Client: Which surface of the target does this antibody Fv cover? The target is a TIR domain-containing protein from Bacillota.

Target sequence: MVKVFLSCSSHDQTYIKYIIDDLRTLPEKYKLFYFLPPYKKDIPIDNIIERLYDIDLFILFITNNSLNSQFVQRELSQAIYLNNLNRIKEICPISLDNSIDVFKDSRIPEYIKNRIYLSESPLETVQIVRNFILNY

Starting Fv: VH: QVQLVQSGAEVKKPGASVKVSCKASGYIFTNYYINWVRQAPGQGLEWMGDISPYNGKTQYDKKFQGRVTMTRDTSISTAYMELSRLRSDDTAVYYCARNSGALRNRLYLGVWGQGTTVTVSS VL: DIQMTQSPSFLSASVGDRVTITCRASQGILTLLAWYQQKPEKAPKRLIYATQILSSGVPSRFSGSGSGTEFTLTISSLQPEDFATYYCQQGYGGSITFGQGTKLEIK

Backbone model:
């Protein structure tokens, strides 16, 4: 079982739900975790952070919304920590907004700047995500 | 309006060097790799290498290793390709091209310069 | 070194024809393939990337398919402006390799 966490802002939900819908064709050995409306139950942010201990792969969707989200920033900080401990195997940051200078933006940690993918369309984002996941 | 504008045509003698420029506009220059691709008359496309404008790191195809140098000047959003010890079979159109949609992915060349003709003759 | 082989090298066709160009990779490249169109004395233009995604402004008569080692570009109904040379390109191995090209001519 390969456990994949999708870190994103709820303000990007239309875009991210398109990606998630495409990923339903992944083999059953891959399990996706994400928190987007409508929420079926209240899950405290601390429980989400604790779930990252069981995650193999961490995917961050970079937008102005996600970079400004306290929840996303906490998830990212935890994922970086766990990646340093070899608990999260890989971090895949994907920028969806070509107006963001990914090397100079202070909201982006130095640790991930050399790992960032840029995407020009939702279809390209799907391809980046699928290729990242399927290499595990 | 993402654009790459290259320097003008060059005529060189064997043994000389040529330096072609590629000025970028309409996007964040440091986010995307710049690639160099050449095409000899009547021939196909041949990738020469790429450069990250952010840190200047390069990769060159084995055919050009030792003769090609790729650089950039981020203050004027310009990439350069220099080819040394020119031979007559280096006569070609030289293109710069930007990767599209991925900083780590050097996969797809979505924006191309107009090309620079370099003629090497005695 | 991932080698890309196109088939055919030359193709003669008429306006309105359906045309298929094949590209084979020497090893698996997932879906990391692009198609380019080049007219005489012009820079190449990217038609398709990630195997099947049309670049902006590319007509819907162009389509791409494939995965792994076998890929196709299809033009469903040729137009006069489609007579050009077509190149496939892989980006899987961190370097770029082009196919040798397919010249599409008026019959």
């Amino acid at each position: 079982m390969v456990k994949v966490f999708l870190s994103c802002s709820s303000h990007d939900q239309t875009y991210i739900k398109y990606i998630i819908d495409d990923l339903r064709t992944l083999p059953e050995k891959y399990k996706l975790f994400y928190f987007l409306p409508p929420y079926k139950k209240d899950i405290p942010i601390d429980n989400i952070i604790e779930r990252l201990y069981d995650i193999d792969l961490f995917i961050l969707f970079i937008t102005n919304n996600s970079l400004n989200s306290q929840f996303v920033q906490r998830e990212l900080s935890q994922a970086i920590y766990l990646n340093n401990l070899n608990r999260i195997k890989e971090i895949c940051p994907i920028s969806l907004d070509n107006s963001i200078d990914v090397f100079k933006d202070s909201r982006i940690p130095e640790y991930i700047k050399n790992r960032i993918y840029l995407s020009e369309s939702p279809l390209e984002t799907v391809q980046i995500v699928r290729n990242f996941i399927l290499n595990y | 309006q993402v654009q790459l504008v290259q320097s003008g045509a060059e005529v060189k003698k064997p043994g000389a060097s040529v330096k072609v420029s590629c000025k970028a506009s309409g996007y964040i220059f440091t986010n995307y790799y710049i690639n160099w691709v050449r095409q000899a008359p009547g021939q196909g496309l041949e990738w020469m290498g790429d450069i990250s404008p952010y840190n200047g790191k390069t990769q060159y195809d084995k055919k050009f290793q030792g003769r090609v140098t790729m650089t950039r000047d981020t203050s004027i959003s310009t990439a350069y390709m220099e080819l040394s010890r020119l031979r007559s079979d280096d006569t070609a159109v030289y293109y710069c091209a930007r990767n599209s949609g991925a900083l780590r992915n050097r996969l797809y060349l979505g924006v191309w310069g107009q090309g620079t003709t370099v003629t090497v003759s005695s | 070194d991932i080698q890309m082989t196109q088939s055919p090298s030359f193709l003669s066709a008429s306006v309105g024809d359906r045309v298929t160009i094949t590209c084979r990779a020497s090893q698996g490249i997932l879906t990391l393939l692009a198609w380019y169109q080049q007219k005489p004395e012009k820079a190449p233009k990217r038609l398709i990337y990630a195997t099947q995604i049309l670049s902006s402004g590319v007509p819907s008569r162009f389509s791409g398919s494939g995965s792994g080692t076998e890929f196709t570009l299809t033009i469903s109904s040729l137009q006069p402006e489609d007579f050009a040379t077509y190149y496939c390109q892989q980006g899987y191995g961190g370097s770029i390799t082009f196919g040798q090209g397919t010249k599409l001519e008026i019959k």

Consultant: It covers the target's loop from N98 to F103, the stretch from N114 to S121, and a helix carrying L123, E124, Q127 and N131. The heavy chain (HC) mostly takes the first two regions, and the light chain (LC) the helix. Every complex here is modelled, and every outcome is a prediction drawn from those models, with nothing measured. Numbering runs sequentially along each chain.

Client: The first variant combines LC L30G, A50H and G93D. LC L30 rests on target N131, LC A50 on target Q127, and LC G93 has no steady contact. Does this improve or worsen binding?

Consultant: It improves predicted binding and becomes the running best. LC H50 keeps the Q127 contact and hydrogen-bonds to target E124, while the other two new residues make no lasting contact. LC T31 and Y49 lose their hydrogen bonds to target Q127 and S121. The histidine may compensate, but no single swap can be credited.

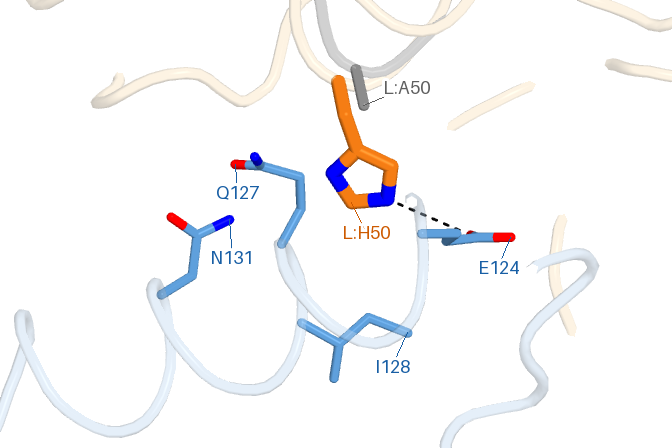
LC A50H beside target E124 and Q127, with the old side chain gray, the new one orange and target residues blue. Only one of the repeated predictions is pictured each time, with dashes for its possible hydrogen bonds; a bond that most other predictions lack is treated as absent in the text.

Client: HC N105, in CDR-H3, lies against target Y117 and hydrogen-bonds to the backbone of target L118. Does binding rise after HC N105E?

Consultant: No, it is predicted to fall sharply, and no reliable binding arrangement emerges. Glutamate lacks asparagine's hydrogen-bond donor and brings negative charge near target E124; either could be responsible.

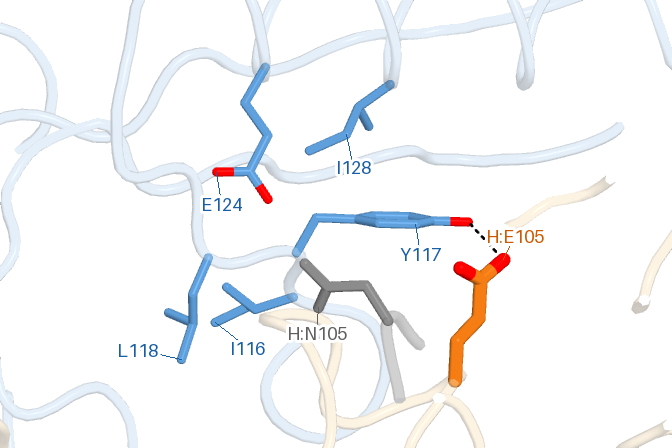
HC N105E with target Y117, L118 and E124.

Client: LC I53, in CDR-L2, sits against target L123 and E124. What does LC I53P do to affinity?

Consultant: It greatly reduces predicted affinity, leaving the Fv's placement uncertain. Proline probably gives up packing against the helix and constrains the CDR's backbone.

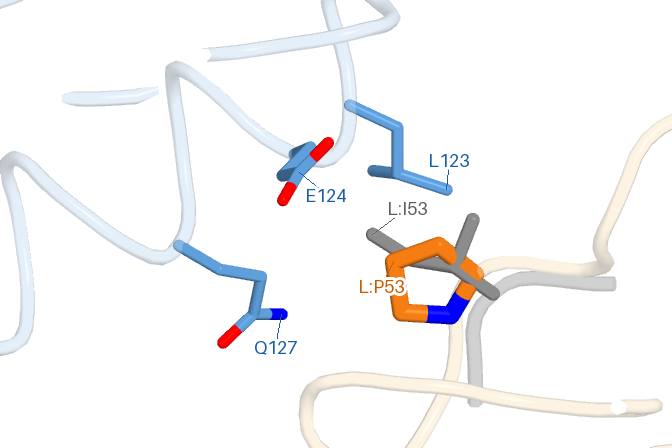
LC I53P beside target L123, E124 and Q127.

Client: HC N31, in CDR-H1, hydrogen-bonds to the target backbone at I100 and V102 and touches L118. How does HC N31V affect recognition?

Consultant: Predicted recognition suffers badly, with no dependable complex to inspect. Valine's side chain cannot make those hydrogen bonds, which is the likely cost.

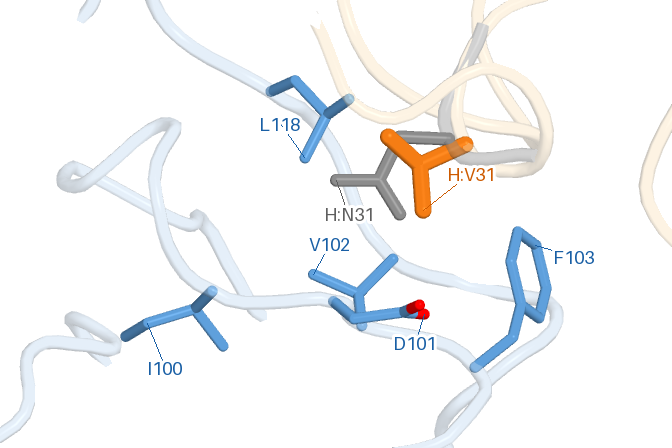
HC N31V, overlaid on the earlier design's pose, with target I100, V102 and L118.

Client: Take HC R104E and N105W with LC T31I. HC R104 forms a salt bridge with target E90 and lies along R115, I116 and Y117, despite R115's like charge. HC N105 holds target Y117 and L118, and LC T31 grazes target Q127 and N131. Is binding better or worse?

Consultant: It is predicted to be far worse, and the new contacts are unclear. Reversing the charge near target E90 and replacing a small polar residue with tryptophan are both plausible causes, but the three swaps cannot be separated.

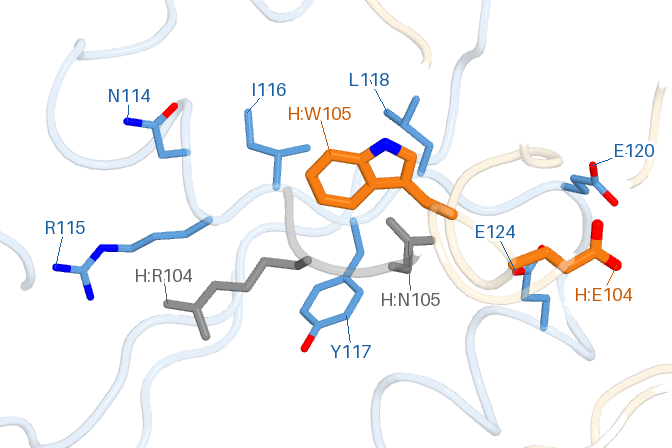
HC R104E and N105W, overlaid on the earlier design's pose, with target R115, I116, Y117 and L118.

Client: Back at HC N31, with its bonds to the target backbone, does binding rise after HC N31L?

Consultant: No, computed binding drops steeply, and the Fv has no convincing placement. Leucine is close to asparagine in shape, so this and the valine result suggest that the polar amide is what matters.

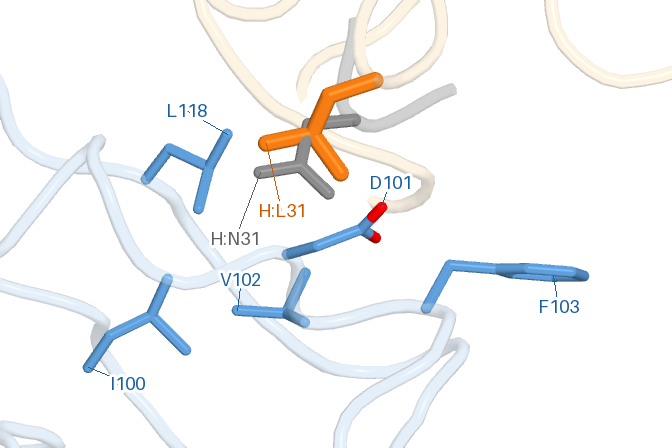
HC N31L beside target I100, V102 and L118.

Client: HC A102, in CDR-H3, only brushes target F103, I116 and L118. What does HC A102L do to affinity?

Consultant: It cuts expected affinity heavily, without a trustworthy bound structure. The neighbours are hydrophobic, but there may be too little room for leucine.

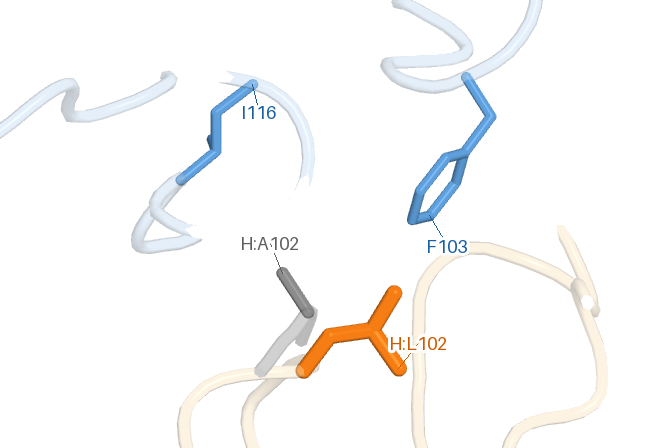
HC A102L with target F103 and I116.

Client: Consider HC L103G with LC T31L and H50A. HC L103 leans on target N114, LC T31 skims the target helix, and LC H50 bonds to target E124 and touches Q127. What happens to recognition?

Consultant: Modelled recognition suffers greatly. HC G103 and LC L31 hardly reach the target, and LC A50 keeps only Q127. HC R104 gains a backbone bond to target N114 but leaves I116 and Y117, while HC N105 loses its bond to target L118. Glycine may loosen CDR-H3, though the lost E124 contact could also contribute.

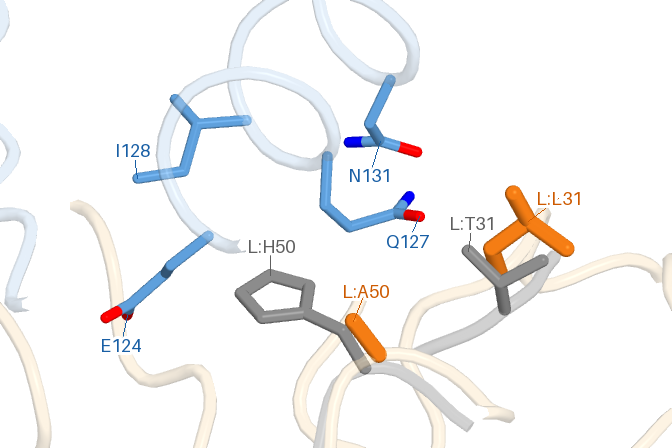
LC H50A and T31L beside target E124, Q127 and N131.

Client: Another variant has HC P53A and N99D with LC H50L. Neither HC residue steadily touches the target, while LC H50 has that bond to target E124. Does this improve or worsen binding?

Consultant: It improves predicted binding, and all three swaps join the running best. LC L50 rests on target Q127 without the hydrogen bond, so that bond appears dispensable. HC A53 and D99 make no steady contact either, and the contacts do not explain the gain.

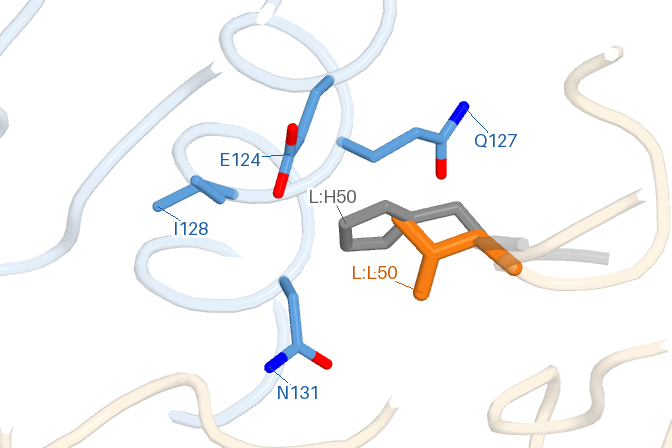
LC H50L with target E124 and Q127.

Client: HC L103 now lies against target F103 and N114. Does binding rise after HC L103A?

Consultant: Yes, it is predicted to rise, making this the running best. HC A103 nestles against target R115 and Y117 and makes a backbone-to-backbone hydrogen bond with I116. HC N105 gains a hydrogen bond to target Y117, and HC R106 gains packing there and a salt bridge to target E124. In exchange, HC R98 loses its salt bridge to target E120, and HC R104 leaves target R115 and Y117. The smaller side chain probably lets CDR-H3 settle differently.

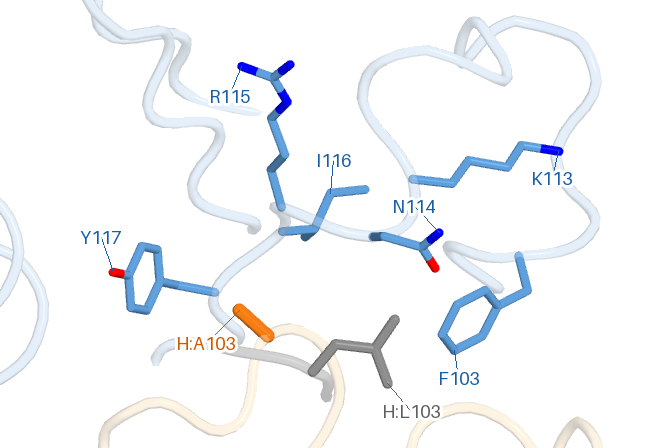
HC L103A among target F103, N114, R115, I116 and Y117.

Client: Besides pairing with target E124, HC R106 touches target Y117 and I128 and bonds to the L118 backbone. What does HC R106E do to affinity?

Consultant: It reduces predicted affinity. HC E106 keeps only the packing on target Y117, which HC A103 loses. Replacing attraction to target E124 with repulsion is the likely reason.

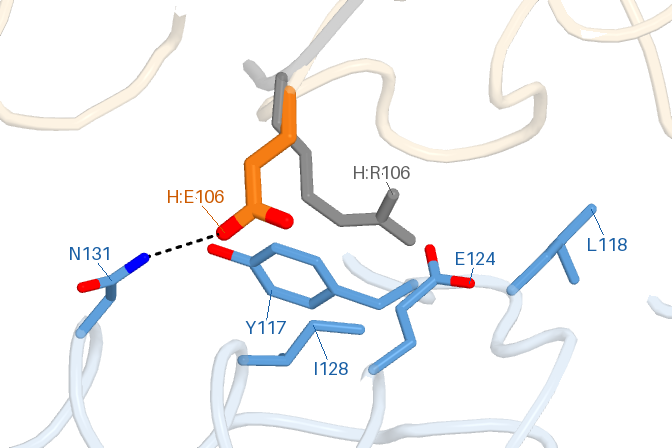
HC R106E beside target Y117, L118, E124 and I128.

Client: Now take HC R98Y, A103Q and Y108H. HC R98 grazes target E120, HC A103 fits along target R115 to Y117, and HC Y108 hydrogen-bonds to target E124. How is recognition affected?

Consultant: It suffers severely in the prediction. HC Q103 touches target Y117 and bonds to the R115 backbone, but the I116 bond is gone. HC H108 scarcely reaches target E124, and HC Y98 only grazes E120. The lost bonds may explain it, though no swap is isolated.

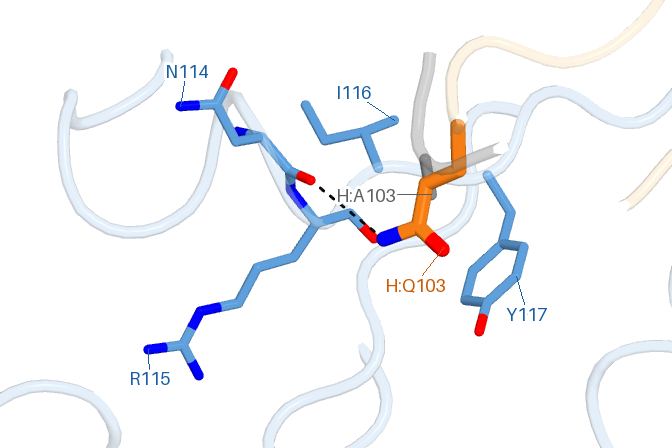
HC A103Q with target R115, I116 and Y117.

Client: What about HC N31D, Y32F and Y54G? HC N31 bonds to the target backbone, HC Y32 rests on target L118, and HC Y54 on target F103. Is binding better or worse?

Consultant: Computed binding is much worse, with no reliable docking arrangement. Aspartate cannot donate hydrogen bonds as asparagine does, phenylalanine drops a hydroxyl, and glycine removes an aromatic contact. Any of these might contribute.

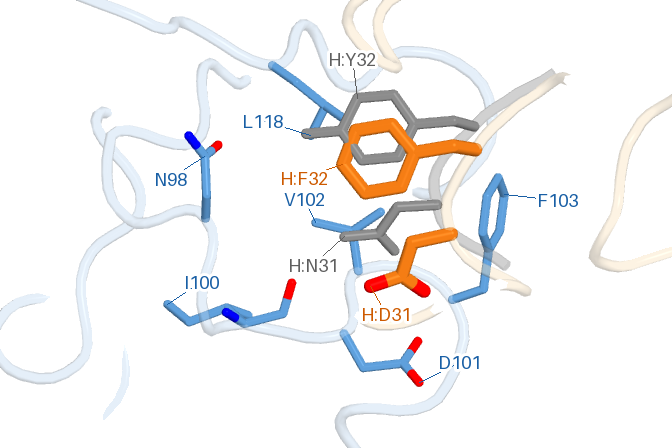
HC N31D and Y32F, overlaid on the earlier design's pose, with target N98, I100, V102 and L118.

Client: HC A103 lies along target R115 to Y117, while HC Y108 and LC L50 now both contact target E124. Does binding rise after HC A103F and Y108N with LC L50S?

Consultant: No, it is predicted to fall. HC F103 sits on target F103 and N114, as leucine does at that position, and HC N108 and LC S50 have no stable contact. HC R98 regains its salt bridge to target E120, but HC R106 loses its own to E124, and LC I53 leaves target L123 and E124. The bulky ring may undo the CDR-H3 fit, though the other swaps could share the blame.

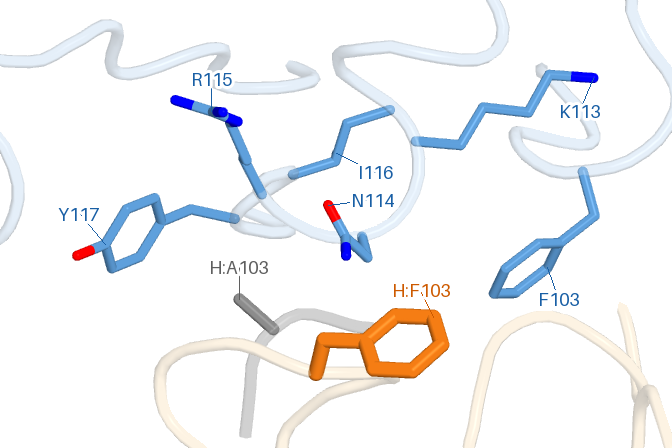
HC A103F among target F103, N114, R115 and Y117.

Client: Which design comes out best overall?

Consultant: The one carrying HC P53A, N99D and L103A with LC L30G, A50L and G93D. Its predicted binding is far better than the starting design's, and its interface is modelled with confidence.

Final Fv: VH: QVQLVQSGAEVKKPGASVKVSCKASGYIFTNYYINWVRQAPGQGLEWMGDISAYNGKTQYDKKFQGRVTMTRDTSISTAYMELSRLRSDDTAVYYCARDSGAARNRLYLGVWGQGTTVTVSS VL: DIQMTQSPSFLSASVGDRVTITCRASQGIGTLLAWYQQKPEKAPKRLIYLTQILSSGVPSRFSGSGSGTEFTLTISSLQPEDFATYYCQQGYDGSITFGQGTKLEIK

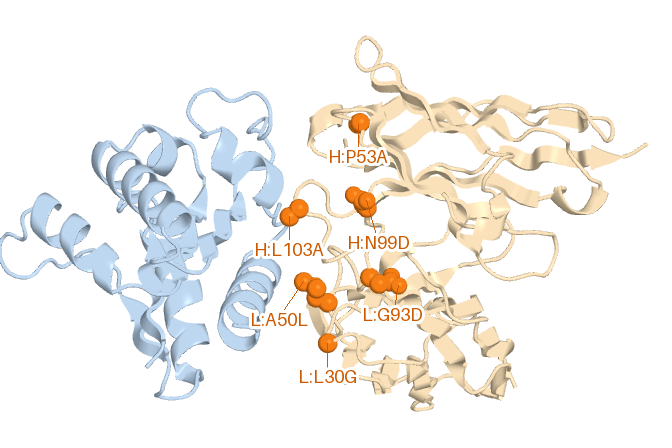
The whole final complex, with the target pale blue, the binder pale orange and side chains that differ from the start as orange spheres.

Client: So what does this target want from a binder?

Consultant: The predictions favor asparagine at HC 31 to bond to the backbone of target I100 and V102, with HC I28, Y32 and Y54 packing nearby. Along target R115 to L118, they favor alanines at HC 102 and 103 and asparagine at HC 105. The target's acidic patch suits positive charges and hydrogen-bond donors: HC R106, HC Y108 and LC Y49 meet E124, and LC R46 meets E120, though of these only HC R106 is changed on its own. LC L50 and I53 add nonpolar packing against the helix.

The predictions disfavor aliphatic residues at HC 31, leucine-sized bulk at HC 102 or 103, glutamate at HC 105 or 106, and proline at LC 53. Glycine at HC 103 also looks risky, although it appears only alongside other swaps.